# Designing a minibinder against HspR

The target is the putative heat shock protein HspR from Microbacterium oxydans.

Target sequence: MDSSAHTRPVYTMSIAAELLNLPPATLRLYERKGLIDPARTEGGTRRYSAEDIDRMRRIAELQTDGVNLTGIGHVMGLQDENAELRASLDRHEPR

Starting binder sequence: SETPEERAVRYFRKNGISIDDLREVIASTPDEELDVALYARFGESADPDEFDQAIDEFEEAERAR

This is the structural model for those sequences.
């Protein structure tokens, strides 16, 4: 299995919105706020990766918890940083 | 060759969407509410992928003025 498949931008907006059970307008808002940055085809159409979808699912969960989008950006940045630090620690503790 | 804005306008006209109404919504709606307002007013039945691209191209031109 290609480990980069999770980051490959293959989903259209209509499919991504359906998978997330979110309105397309919500996906646009997330992008407008800089929380995701989906790829574009040569013709300018958005394509989302599985990673993008996972990120949007996390955003929606935080919104349900009452966090505004600015705060969500900070939370997700810290979550990403925490995950990288934990992965780095695992690489330096071979077992 | 057609600019992105011209392409968007052609799309909206083909689909019966008023350019003047679009401009008014963009000008009068806060950014946090804009996408919901655009989809609610103009895009409820549209193919999200086509409508989305046209709105991007049109909004970018409007904001650059």

Every binding outcome here is computed from predicted structures; neither is measured.

## Around the target's T45 and R46

Step 1 makes the swap Q53T in the binder's helix 4, where Q53 hydrogen-bonds to target T45 and the backbone of target G43. Predicted binding after Q53T is on par with that of the starting design, which remains the incumbent, our best design so far. The shorter threonine keeps the bond to T45, so the bond to G43 appears dispensable.

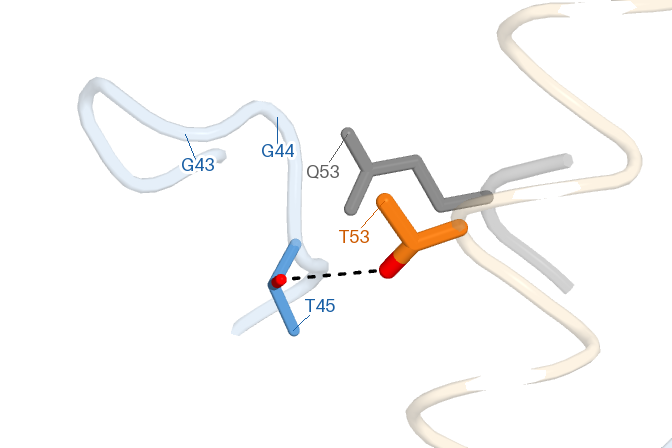
Q53T beside target G43, G44 and T45, with the old side chain gray, the new one orange and target residues blue. Only one of the repeated predictions is pictured each time, with dashes for its possible hydrogen bonds; some don't hold up in repeat predictions, and the text doesn't count them.

Step 2 combines S28R, S45D and Q53T. Binder S28, in helix 2, and S45, in a loop, have no lasting partner, while Q53 bonds to target G43 and T45. The variant gains predicted affinity and becomes the incumbent. Binder R28 and D45 also lack partners, and T53 only brushes target G43, G44 and T45, so the contacts do not explain the gain.

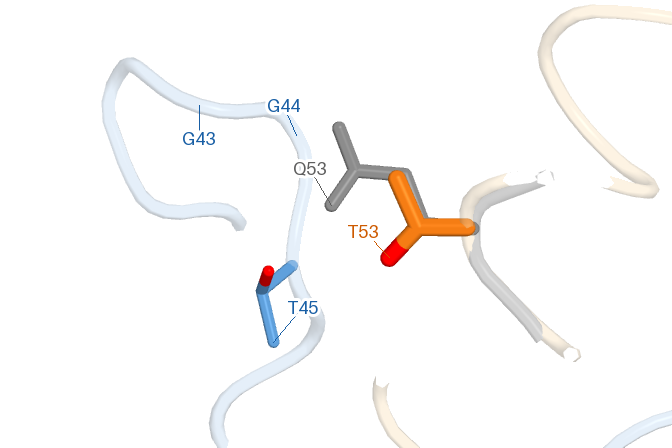
Q53T beside target G43, G44 and T45.

Step 3 tries E32G, Y39L and T53D. In helix 3, binder E32 grazes target L29 and K33, and Y39 rests against target P24 and A25; T53 skims target G43 to T45. With these swaps, computed binding comes out far weaker than for the incumbent. No reliable complex is predicted. Glycine may loosen the helix, or leucine may fit less well than a ring, but their effects cannot be separated.

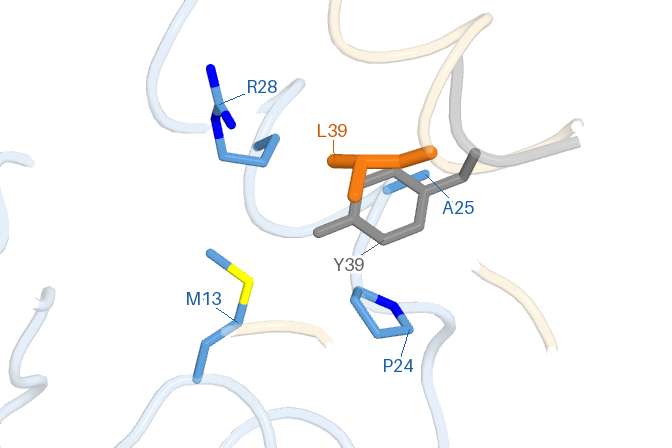
Y39L beside target M13, P24, A25 and R28.

Step 4 makes D52T in helix 4. Binder D52 lies against target M13, R28 and R46 and forms salt bridges with the arginines. The predicted effect is a large improvement, and this becomes the incumbent. T52 gives up the bridges but still contacts M13 and R28. Meanwhile, binder E32 gains a salt bridge to target K33, and binder D49 settles against target M13 and T45. Threonine's methyl group may suit the methionine better than a charge does, letting neighbouring residues seat more closely.

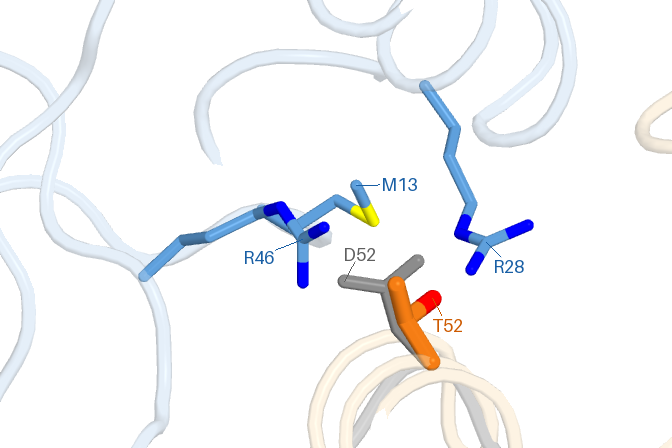
D52T beside target M13, R28 and R46.

## Facing the target's R28 and R32

Step 5 makes D35E in helix 3. Binder D35 leans on target R28 and forms salt bridges with target R28 and R32. Once the swap is made, the binder is expected to grip far more loosely than the incumbent. E35 keeps those bridges and reaches target L29, but binder E59 loses its bridge to target R28. The extra methylene probably disturbs an arrangement in which several acids share one arginine.

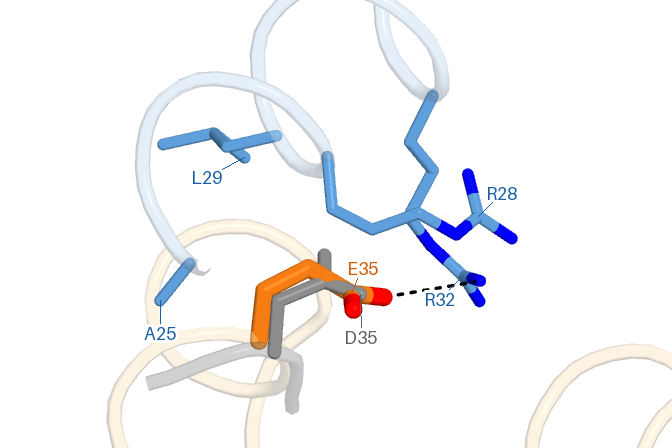
D35E beside target A25, R28, L29 and R32.

Step 6 tries E59Y in helix 4, replacing an acid that pairs with target R28 and R32. Modelled binding is far worse than the incumbent's. Y59 hardly reaches either arginine. Binder D31 picks up interactions with target R32 and K33, but these apparently cannot replace the lost charge pairing.

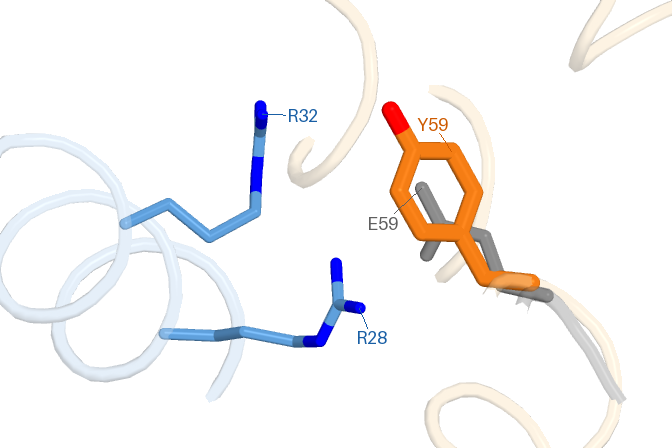
E59Y beside target R28 and R32.

Step 7 combines D35E, A40R and T53Q. Binder D35 bridges target R28 and R32, A40 has no regular contact, and T53 brushes target G43 to T45. The variant loses much predicted affinity. Q53 regains its bond to the target's G43 backbone, and the new arginine finds no partner. E35 lies against target R28, L29 and R32 but bridges only R32. Given step 5, D35E could account for the loss.

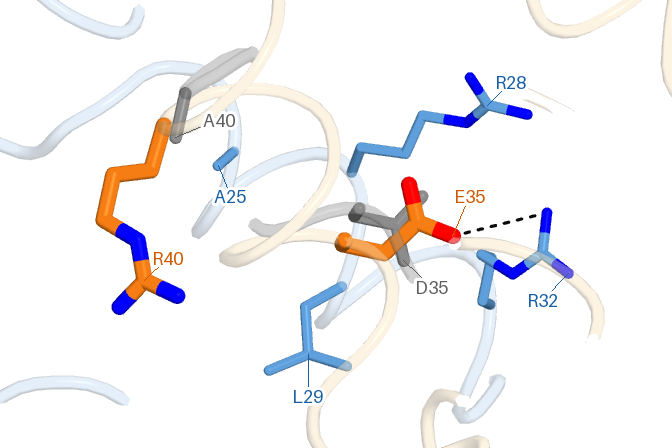
D35E and A40R, with target A25, R28, L29 and R32.

Step 8 joins D35E with E44R and E50R. Binder D35 pairs with target R28 and R32, whereas E44, in a loop, and E50, in helix 4, make no sustained contact. Predicted binding comes out far weaker than for the incumbent. Neither new arginine engages the target, and target R28 loses its bridges to binder positions 35 and 59. Every D35E variant thus costs that arginine an acidic partner, a plausible common cause.

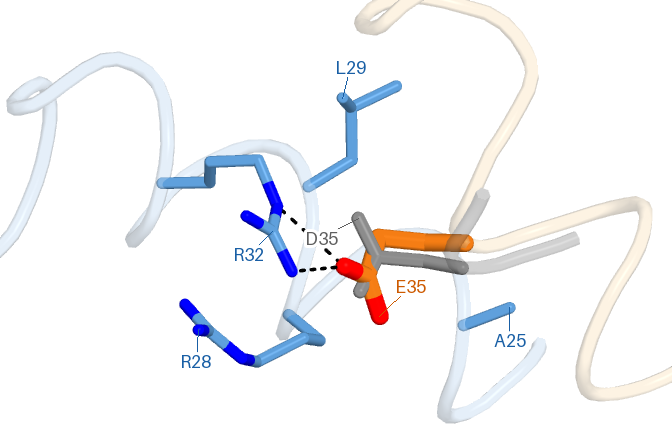
D35E beside target A25, R28, L29 and R32.

Step 9 makes D31Y, V36L and T53N. The old binder residues touch only lightly: D31 at target R32, V36 at target A25, and T53 at target G43 to T45. The computed effect on binding is a reduction. Y31 rests on target R32 and hydrogen-bonds to it, L36 and N53 remain peripheral, and binder T52 comes away from target R28. That lost packing may outweigh the new bond, though no single swap can be blamed.

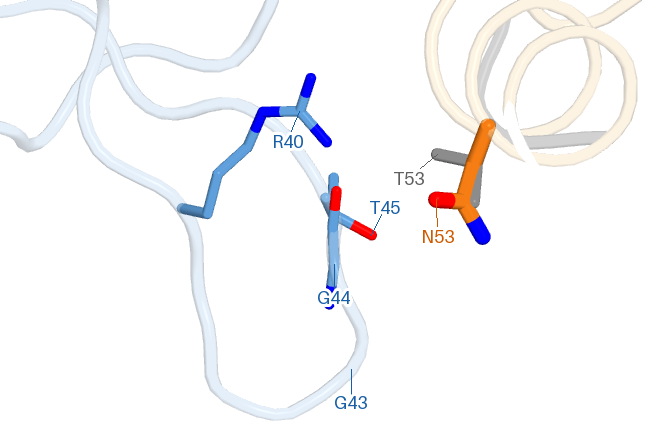
T53N beside target R40, G43, G44 and T45.

Step 10 combines E32R, P48E and D56A. Binder E32 pairs with target K33, P48 nestles against target M13, S14 and P24, and D56 bridges target R28, R40 and R46. Once these are made, the binder is predicted to hold far more loosely than the incumbent. No dependable binding arrangement emerges. Repulsion from K33, lost proline packing and removal of an acid among arginines could each contribute.

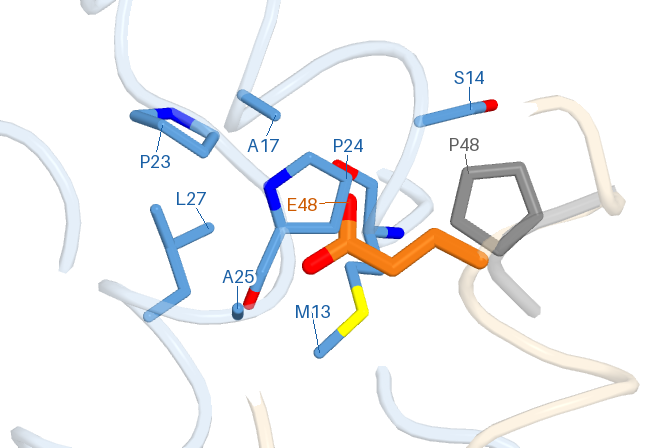
P48E, with the variant laid onto the earlier design's pose, near target M13, S14 and P24.

Step 11 tries D35R, reversing the charge of a binder residue that bridges target R28 and R32. Predicted binding is far worse than that of the incumbent. The binder cannot be placed with confidence, probably because a positive side chain now faces the target's arginines.

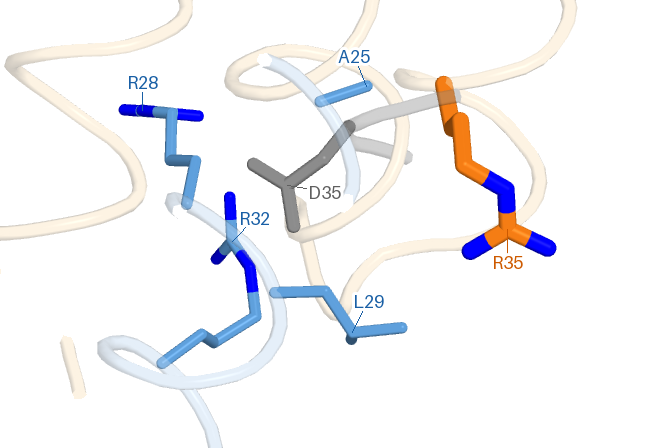
D35R, with the variant laid onto the earlier design's pose, near target A25, R28, L29 and R32.

## Along the target helix from P24 to K33

Step 12 makes Y39F in the incumbent, still the design from step 4. Binder Y39 sits against target P24 and A25. The variant gains predicted affinity and is carried forward. F39 keeps the same partners, while binder D31 and L34 close onto target R32 and binder T52 hydrogen-bonds to target R46. A ring without a hydroxyl probably suits this nonpolar patch and allows a snugger overall fit.

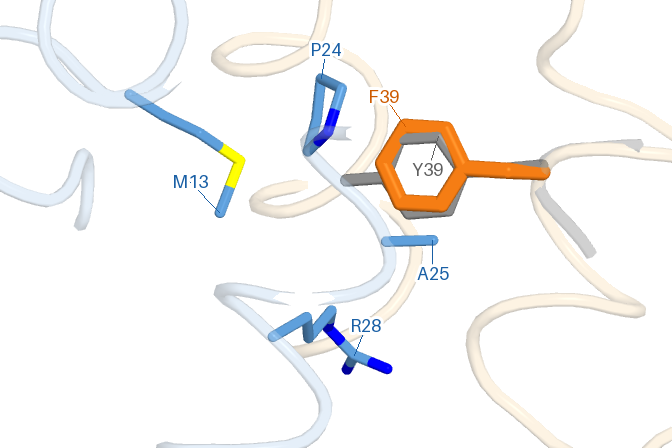
Y39F beside target M13, P24, A25 and R28.

Step 13 tries E59A, replacing the binder glutamate that bridges target R28 and R32. Modelled binding comes out weaker than for the new incumbent. A59 falls short of the target. Binder D35 gains contact with target A25, but binder L34 and I55 lose their packing against target R32 and R28, respectively. Together with E59Y, this suggests that the acid itself matters, since neither a large nor a small neutral residue replaces it.

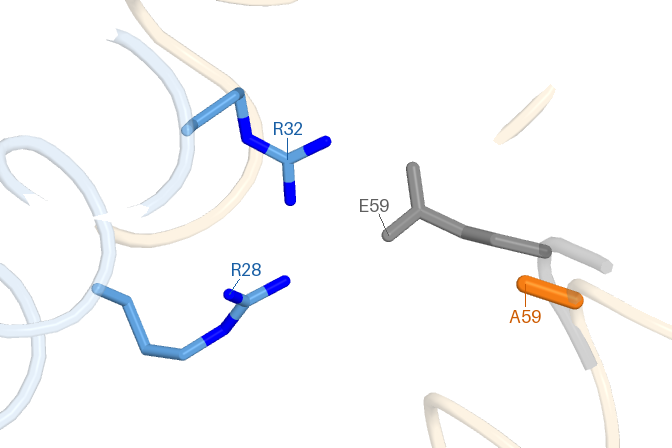
E59A beside target R28 and R32.

Step 14 makes E32I. Binder E32 lies along target K33 and forms a salt bridge with it. The predicted effect is neutral, and the incumbent stays. I32 merely grazes target L29 and L69, so the bridge seems to contribute little, as is common for charge pairs at an interface's edge.

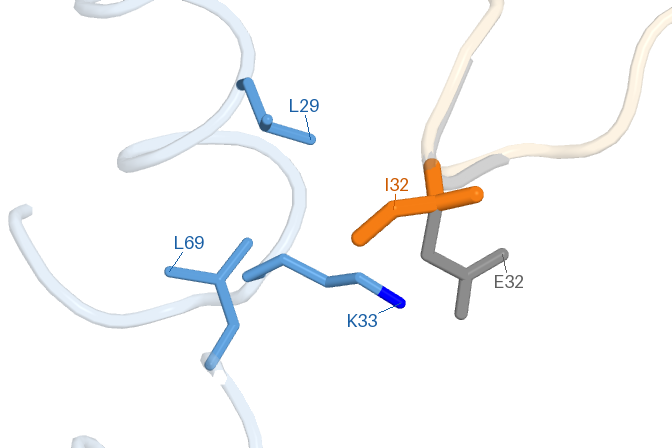
E32I beside target L29, K33 and L69.

Step 15 tries E32D, shortening the same partner of target K33. The binder is expected to grip about as tightly as the incumbent, which is retained. D32 keeps the salt bridge, while binder D31 no longer rests on target R32. Position 32 appears tolerant of changes in length.

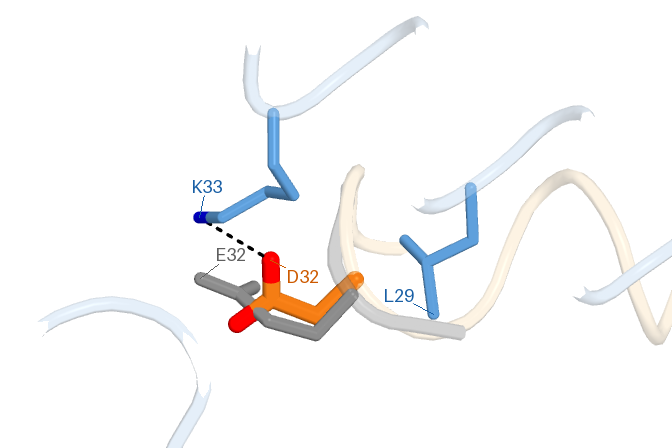
E32D beside target L29 and K33.

## Near the target's M13, S14 and T45

Step 16 makes D49A in helix 4. Binder D49 hydrogen-bonds to the backbone of target M13 and S14 and to the S14 side chain, and lies against target M13 and T45. Computed binding is far worse than the incumbent's. A49 retains only a faint touch on T45. Alanine's side chain cannot accept hydrogen bonds, so the swap likely removes an anchor for this end of the helix.

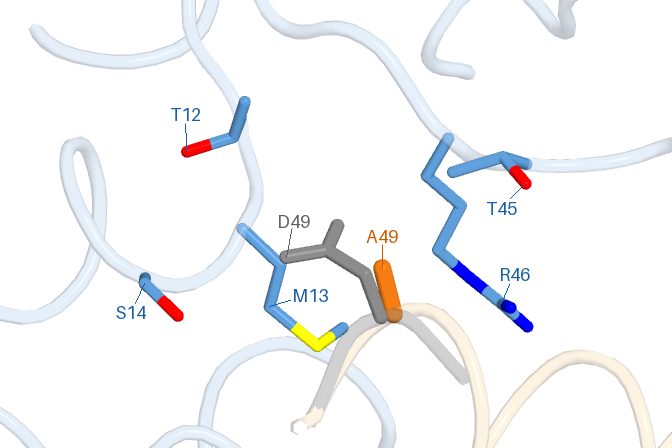
D49A beside target T12, M13, S14, T45 and R46.

Step 17 tries T53D alone, where binder T53 skims target G43 to R46. The variant keeps its predicted affinity, and the incumbent stands. D53 rests against target T45 and hydrogen-bonds to it, and binder D35 gains packing against target R32, but binder D49 loses its packing against T45. These changes may cancel. The result also suggests that T53D alone does not cause the loss in step 3.

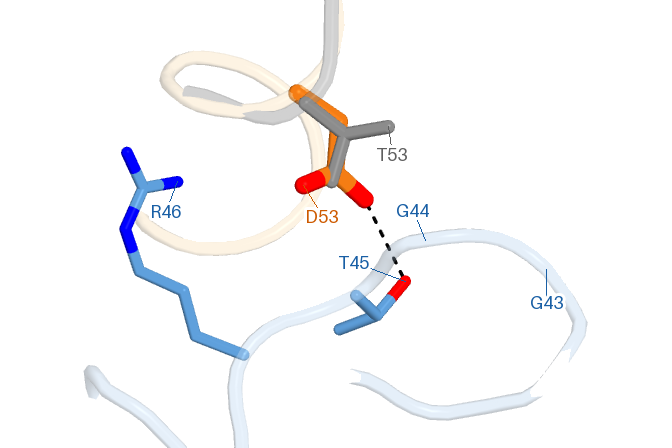
T53D beside target G43, G44, T45 and R46.

## The whole interface

The best design is that of step 12, carrying S28R, Y39F, S45D, D52T and Q53T. It is predicted to bind far better than the start, with a confidently modelled interface.

Final binder sequence: SETPEERAVRYFRKNGISIDDLREVIARTPDEELDVALFARFGEDADPDEFTTAIDEFEEAERAR

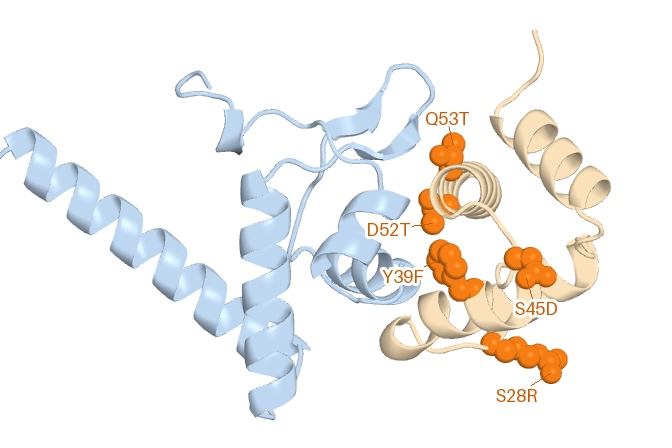
The final complex, with the target pale blue, the binder pale orange and side chains that differ from the start as orange spheres.

The predictions favor acids facing the target's arginines: binder D35 and E59 at target R28 and R32, and probably D56 at target R28, R40 and R46, although D56 is never changed alone. They also favor aspartate at binder position 49, hydrogen-bonding to target M13 and S14. Near nonpolar target residues, they prefer less polar partners: threonine over aspartate at 52, against target M13, and phenylalanine over tyrosine at 39, against target P24 and A25. Binder positions 32 and 53 accept several side chains.

The predictions disfavor lengthening D35 or reversing its charge, replacing E59 with a neutral residue, and stripping D49 of its hydrogen bonds.